# Mutating an antibody Fv against a Microvirga DUF6894 protein

The target is a DUF6894 domain-containing protein from Microvirga.

Target sequence: MPRHYFHCTNGVDLVVDRRGRRVHPQRLERAAAHVAGSLMSGLPDLVDWSDWLVNVYDSDGSVVAIVPFCNAHA

Starting Fv, numbered sequentially along each chain: VH: QVQLQQPGAELVRPGASVKLSCKASGYTFTYYFMNWFKQRPDQGLEWIGRINSYTGYTHYNQKFKDKAILTVDRSSSTAYMQLSSLTSEDSAVYYCTRAGFDIPTLQLKEYWGQGTSVTVSS VL: DVVMTQTPLSLPVSLGDQASISCRSSQTLLGSNGNTYLHWYLQKPGQSPKLLIYKVSNRDSGVPDRFSGSGSGTDFTLKISRVEAEDLGVYFCSQVYQFPYTFGGGTKLEIK

A model of the two together, with the target as the first chain:
Amino acid sequence: MPRHYFHCTNGVDLVVDRRGRRVHPQRLERAAAHVAGSLMSGLPDLVDWSDWLVNVYDSDGSVVAIVPFCNAHA
Amino acid sequence: QVQLQQPGAELVRPGASVKLSCKASGYTFTYYFMNWFKQRPDQGLEWIGRINSYTGYTHYNQKFKDKAILTVDRSSSTAYMQLSSLTSEDSAVYYCTRAGFDIPTLQLKEYWGQGTSVTVSS
Amino acid sequence: DVVMTQTPLSLPVSLGDQASISCRSSQTLLGSNGNTYLHWYLQKPGQSPKLLIYKVSNRDSGVPDRFSGSGSGTDFTLKISRVEAEDLGVYFCSQVYQFPYTFGGGTKLEIK
């Protein structure tokens, strides 16, 4: 089961997923939604999340999924 | 290999509208944000706004809210900016830019189009 | 809007000189996450602007180490340790701390 990396960005900031996760391809969007939810709950409520995305990278460095934070339901 | 292709020049009449294109290649269009800038020789660089190529969500500089409309066509990997009610104040070079973070370096990388020179002639 | 003030407007140099450009913001650019949202660009004659330094001090890939950025809060400096002919053009600072993104007025680096 390949490792995926769930990096979060708004185009000017990057929150790096250094460890990555072993996730089935069918569950990538759900895993990304959980990552987004964890980040939103961990930061001050002053942050505008409307431009944030989870870019899901495979071990080869390709982006295989994109999940907007506004669609995430942790 | 990342390229943002803009037409070199547009000649338009006062009061008209123009739709400027920014054709992206060499990367996956929906992964990045597209910014637009205006540059006049005597007034420097001004940010017009940005669009999320995946969601279509936009932020505008309030100065340009009634002047510019940003859109994307994901099927053609093209960003657009429509400028309306043109006056001589709109004569400028307009740039599109892509910003985001490269893999594996995770460094911020920006790419700029060559710019479109818009001339509003009376 | 965050006002970005650059000095000098024009900086005549001889090749091999050190050059220093100042940028001041009307408010702090330090975010709650510890990042400072100040970038530097170079626009060479007839070209688009190009990112040189992001977040105060991080050189873009391919930017020579003779370019360095420093500063904090509201006061920022770009230094070029030994100016080369390829360094000539107009330098801009910019902030991406808050909308609208804004630029300094530019500093023209030119030969004496």

All structures and binding outcomes here are computational predictions, and none comes from an experiment.

## Trial 1: VH Tyr31Phe + Phe33Asn + Leu106Asn

VH Tyr31 hydrogen-bonds to the backbone of target Val63 and touches Ile66. VH Phe33 covers target Asn10, Gly11 and Asp51, while VH Leu106 lies against target His7, Leu14 and Val16.

The variant's predicted grip on the target loosens sharply. No reliable pose emerges, but replacing hydrophobic side chains with polar asparagines probably costs packing.

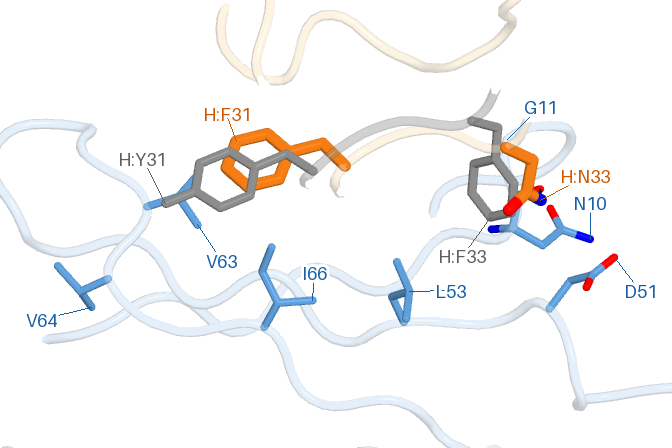
VH Tyr31Phe + Phe33Asn, with old side chains gray, new ones orange, and target residues including Asn10, Asp51 and Val63 blue. Only one of the repeated predictions is pictured each time, with dashes for its possible hydrogen bonds; the text follows the consensus of the predictions, so the two can differ.

## Trial 2: VH Phe33Ile + VL Asn33Thr + VL Phe99Asn

VH Phe33 rests on target Asn10, Gly11 and Asp51. VL Asn33 and Phe99 only graze target Asp13 and Asp51, respectively.

Built from the starting design, this variant is predicted to be the weaker binder. VH Ile33 keeps only the Asp51 contact, and VL Thr33 reaches target Leu43. Losing the ring over the target loop may outweigh the gains, which include a backbone hydrogen bond between VH Gly100 and target Gly11.

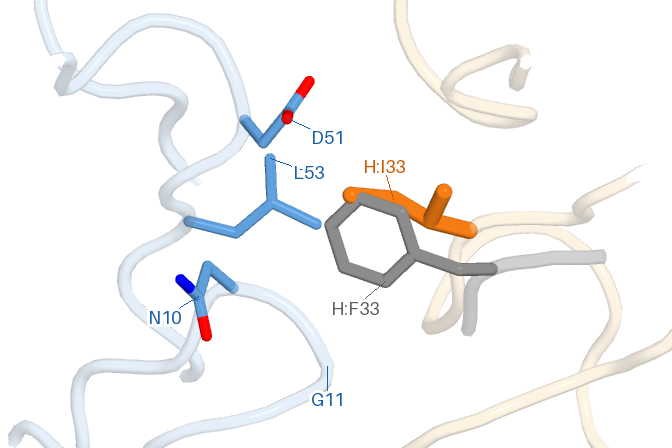
VH Phe33Ile beside target Asn10, Gly11, Asp51 and Leu53.

## Trial 3: VH Leu108Phe + VL Phe99Thr

VH Leu108 brushes target Gly11, and VL Phe99 brushes target Asp51.

The pair weakens predicted affinity. VH Phe108 meets target Val12, but VH Tyr31, Phe33 and Tyr54 lose packing against target Ile66, Asp51 and Pro68, respectively. A local gain seems to disturb the wider fit.

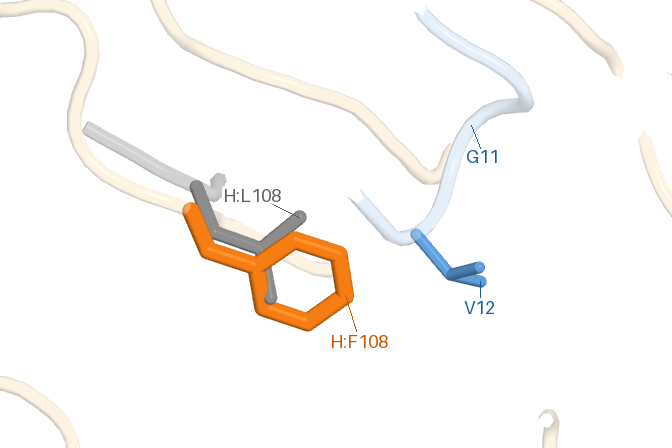
VH Leu108Phe beside target Gly11 and Val12.

## Trial 4: VH Arg50Tyr + Phe101Val

VH Arg50 forms a salt bridge with target Asp51 and a hydrogen bond to the Asn10 backbone. VH Phe101 lies across target Val12, Asp13 and Leu14.

The modelled grip loosens greatly, and the variant cannot be placed with confidence. Tyrosine lacks arginine's charge and valine lacks phenylalanine's reach, so either loss could be responsible.

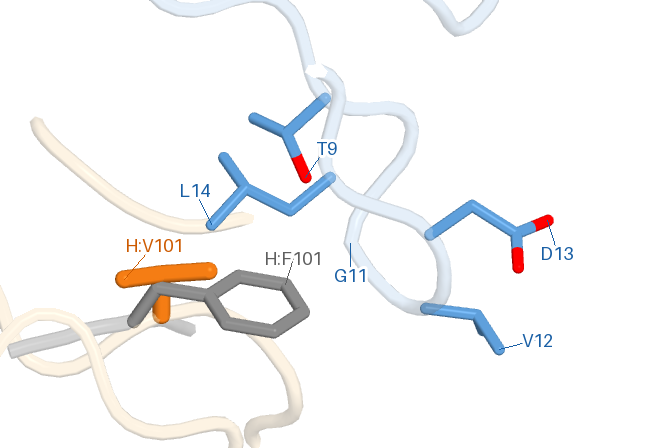
VH Phe101Val beside target Val12, Asp13 and Leu14.

## Trial 5: VH Tyr31Arg + Arg50Asn + Ala99Pro

VH Tyr31 contacts target Val63 and Ile66, VH Arg50 holds target Asn10 and Asp51, and VH Ala99 just reaches target Gly11.

This variant is expected to bind more weakly than the start. VH Arg31 hydrogen-bonds to target Tyr57, and VH Pro99 presses on target Gly11. VH Asn50 offers target Asp51 only a neutral hydrogen bond, plausibly a poor substitute for the salt bridge.

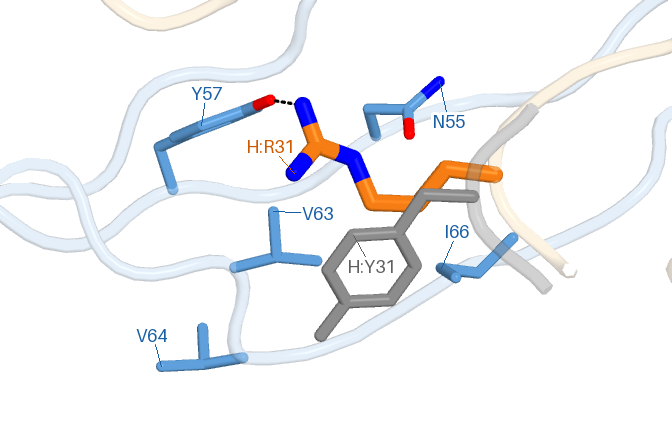
VH Tyr31Arg beside target Tyr57, Val63 and Ile66.

## Trial 6: VH Tyr54Asn + VL Tyr37Phe + VL Tyr101Val

VH Tyr54 sits on target Ile66 and Pro68. VL Tyr37 hydrogen-bonds to target Asp13, and VL Tyr101 skims target Val12.

Together the mutations lower computed affinity. VH Asn54 hardly reaches the hydrophobic patch, and VL Val101 has no lasting contact. VL Phe37 lies against target Val12 and Asp13 but has no hydroxyl to donate a hydrogen bond. Both the packing and polar losses probably matter.

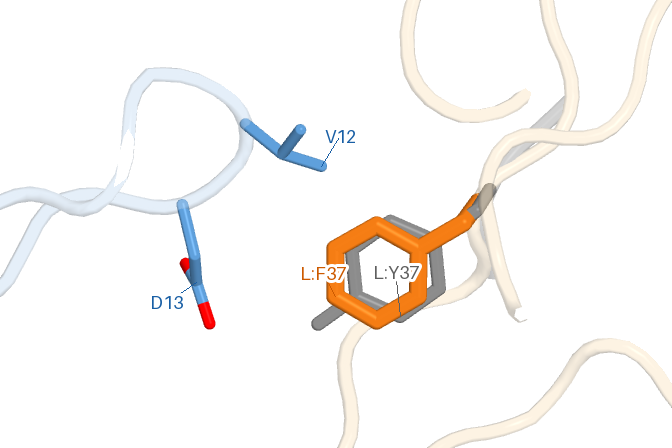
VL Tyr37Phe beside target Val12 and Asp13.

## Trial 7: VH Ile103Leu + VL Phe99Asn

VH Ile103 packs against target Tyr57 and Gly61, while VL Phe99 lightly touches target Asp51.

The predicted grip loosens. VH Leu103 keeps target Tyr57 but leaves Gly61, and VH Tyr31, Phe33 and Tyr54 lose the same packing as in trial 3. Both trials make VL Phe99 polar, so its ring may support the site indirectly, though no variant isolates it.

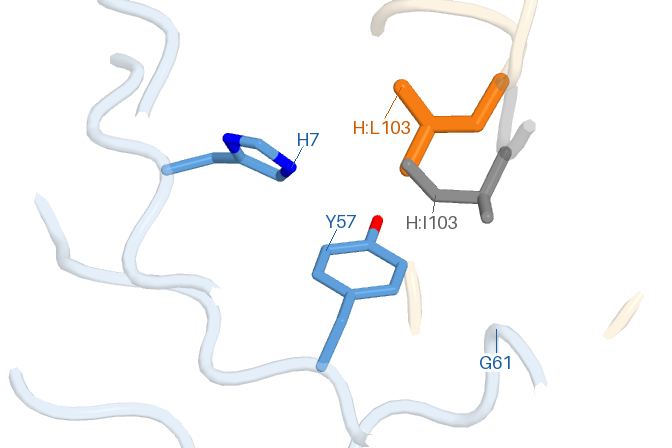
VH Ile103Leu beside target His7, Tyr57 and Gly61.

## Trial 8: VH Tyr54Trp + His59Arg

VH Tyr54 covers target Ile66 and Pro68, and VH His59 hydrogen-bonds to target Asp51.

The variant is predicted to be about as strong a binder as the start, which remains the best design so far. VH Arg59 makes a salt bridge with target Asp51, while VH Trp54 keeps target Ile66 but loses Pro68. Gain and loss may cancel.

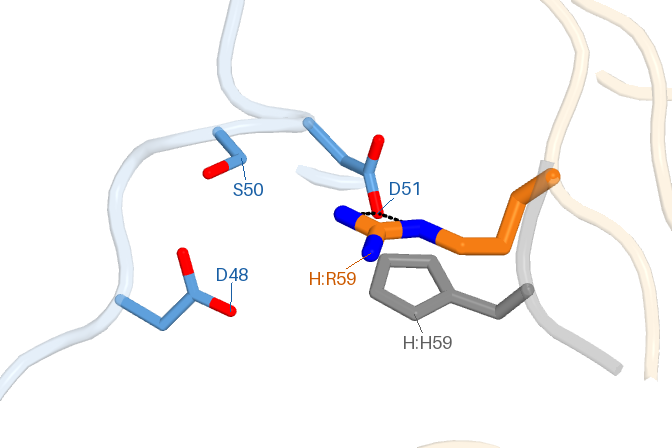
VH His59Arg beside target Asp48, Ser50 and Asp51.

## Trial 9: VH Phe29Asp

VH Phe29, in CDR-H1, has no steady contact with the target.

This mutation improves predicted affinity and is carried forward. VH Asp29 only grazes target Val63, so its own contacts do not explain the gain. Elsewhere, VH Tyr31 lets go of target Val63, VH Phe101 trades target Val12 for His7 and Tyr57, and VH Tyr57 picks up target Asp51. The mutation probably alters CDR-H1 and lets the Fv settle differently.

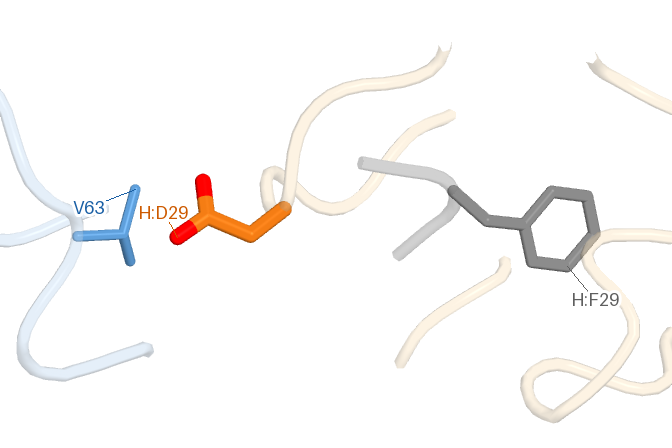
VH Phe29Asp near target Val63, with the old binder laid onto the new pose.

## Trial 10: VH Tyr57Ser + Ile103Phe + Leu108Tyr

In the best design so far, VH Tyr57 covers target Ser50 and Asp51, and VH Ile103 meets target Tyr57. VH Leu108 now lies along the target loop from Gly11 to Leu14.

The computed grip neither tightens nor loosens appreciably, and the mutations are dropped. VH Phe103 adds target His7, whereas VH Ser57 and Tyr108 make only glancing contacts. VH Phe101 shifts onto target Val12 and Asp13, perhaps compensating for the missing leucine.

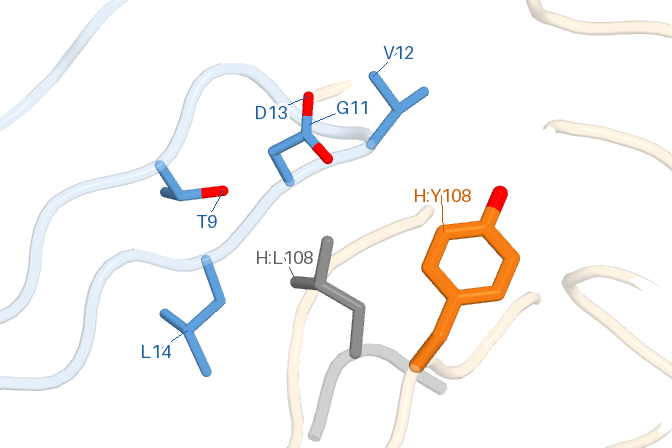
VH Leu108Tyr beside target Thr9 and Gly11 through Leu14.

## Trial 11: VH Phe33Trp + VL Tyr101Leu

VH Phe33 now sits among target Thr9, Asn10, Gly11, Asp51 and Leu53. VL Tyr101 brushes target Val12.

Built from the best design so far, the variant is the weaker binder in the prediction. VH Trp33 hydrogen-bonds to the target Asn10 backbone but leaves Thr9 and Leu53. VH Leu108 also loses some packing, and VL Asn33 replaces VL Asn35 in bonding to target Asp13. The indole may be too bulky, although the VL mutation could contribute.

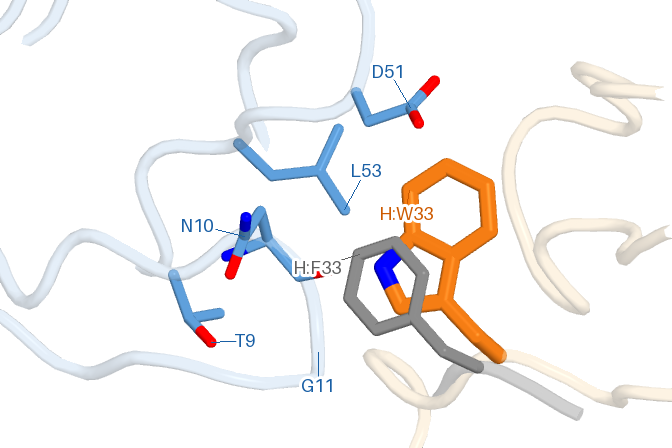
VH Phe33Trp beside target Thr9, Asn10, Gly11, Asp51 and Leu53.

## Trial 12: VH Phe33Tyr + Tyr54Phe

VH Phe33 occupies that same site without hydrogen bonding. VH Tyr54 covers target Leu53, Ile66 and Pro68 and hydrogen-bonds to the Ile66 backbone.

The pair improves computed affinity, and both mutations are kept. VH Tyr33 adds hydrogen bonds to the target backbone at Thr9 and Asp51 while retaining much of the ring's packing. VH Phe54 gives up its hydrogen bond but still covers the hydrophobic patch, and VH Asn52 bonds to target Asp51. The new hydroxyl is a plausible source of the gain, but neither mutation is tested alone.

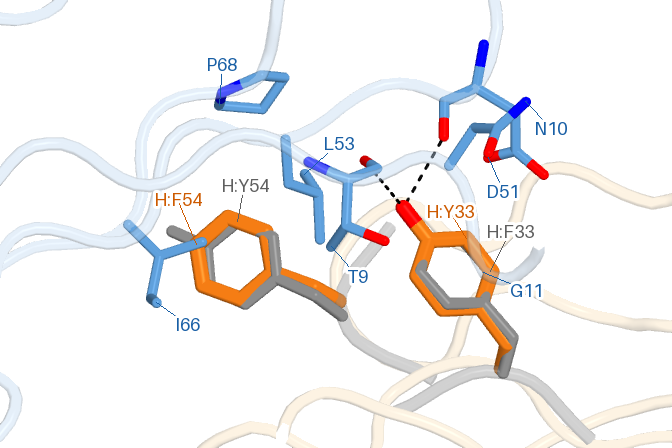
VH Phe33Tyr + Tyr54Phe beside target Thr9, Asp51, Leu53, Ile66 and Pro68.

## Trial 13: VH Ala99Ile

VH Ala99, at the base of CDR-H3, makes no lasting target contact in the best design so far.

The predicted grip is essentially unchanged, and the variant is set aside. VH Ile99 reaches target Gly11 and VL Tyr37 gains target Val12, but VH Thr30 and Leu108 lose target Tyr57 and Asp13, respectively. The extra bulk seems merely to redistribute packing.

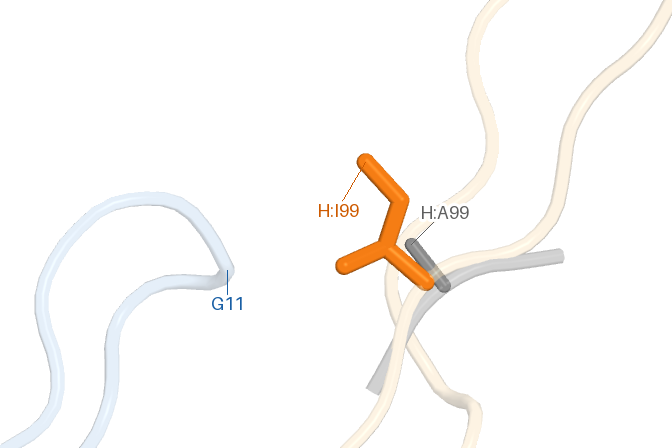
VH Ala99Ile beside target Gly11.

## Trial 14: VH Tyr31Phe + Tyr57Asn

VH Tyr31 has no steady target contact at this stage, while VH Tyr57 rests on target Ser50 and Asp51.

The variant is modelled as neither clearly stronger nor weaker and is not kept. VH Phe31 stays off the target. VH Asn57 hydrogen-bonds to the target Ser50 backbone, which may offset the lost ring.

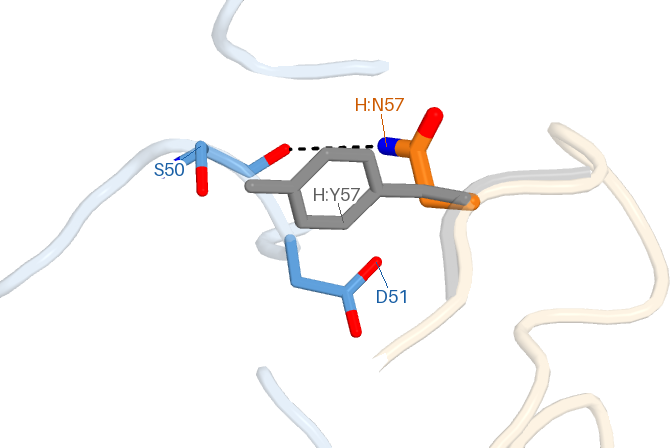
VH Tyr57Asn beside target Ser50 and Asp51.

## Trial 15: VH Tyr57Asn + Ala99Ile + Pro104Gly

VH Tyr57 lies against target Ser50 and Asp51, while neither VH Ala99 nor VH Pro104 touches the target consistently.

The combination improves predicted affinity and is kept. VH Asn57 only skims the tyrosine's former partners, and VH Ile99 meets target Gly11. VH Leu108 trades target Asp13 for Thr9, and VL Tyr37 gains target Val12. VH Gly104 makes no steady contact, but replacing a rigid proline may let CDR-H3 relax. The other mutations appear in neutral trials, so the gain may come from the glycine or from the combination.

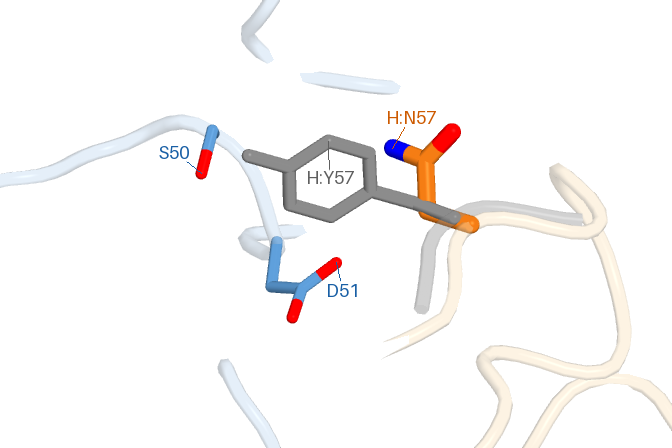
VH Tyr57Asn near target Ser50 and Asp51.

## The resulting design

The overall best carries VH Phe29Asp + Phe33Tyr + Tyr54Phe + Tyr57Asn + Ala99Ile + Pro104Gly, with VL unchanged. It is predicted to bind far better than the start, with a confidently modelled interface.

Final sequence: VH: QVQLQQPGAELVRPGASVKLSCKASGYTDTYYYMNWFKQRPDQGLEWIGRINSFTGNTHYNQKFKDKAILTVDRSSSTAYMQLSSLTSEDSAVYYCTRIGFDIGTLQLKEYWGQGTSVTVSS VL: DVVMTQTPLSLPVSLGDQASISCRSSQTLLGSNGNTYLHWYLQKPGQSPKLLIYKVSNRDSGVPDRFSGSGSGTDFTLKISRVEAEDLGVYFCSQVYQFPYTFGGGTKLEIK

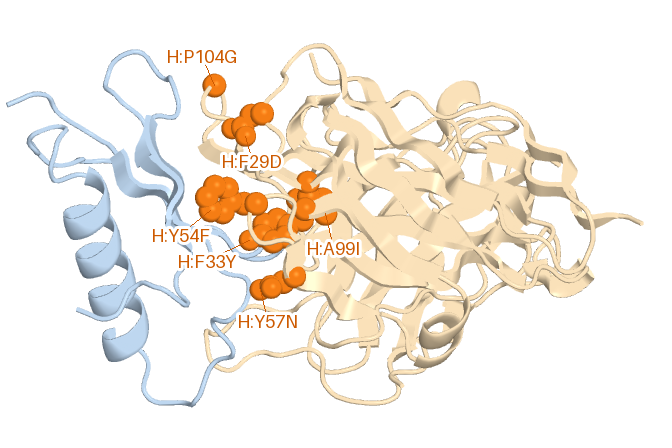
The final complex, with the target pale blue, the binder pale orange and side chains that differ from the start as orange spheres.

## What this target wants from a binder

The predictions favor close coverage of the target segment from Thr9 to Leu14. Tyrosine at VH 33 supplies both a ring and backbone hydrogen bonds. Hydrophobic VH Ile99, Phe101, Ile103, Leu106 and Leu108 spread over that segment and onto target His7, Val16 and Tyr57. The patch formed by target Leu53, Ile66 and Pro68 suits an aromatic ring at VH 54, with no hydroxyl required.

They also favor charged and hydrogen-bonding partners for the target's aspartates: VH Arg50 and His59 for Asp51, and VL Asn35, Tyr37 and Lys55 for Asp13. Residues with little contact can matter too, as aspartate at VH 29 shows, while VH 57 appears to tolerate small polar side chains.

Predicted binding falls in variants that replace VH Arg50, shrink VH Phe101, put asparagine, isoleucine or tryptophan at VH 33, or put asparagine at VH 54 or 106. It also falls when VL Tyr37 loses its hydroxyl or VL Phe99 or Tyr101 loses its ring. Each of these changes comes with other mutations, so the case against any single one is provisional.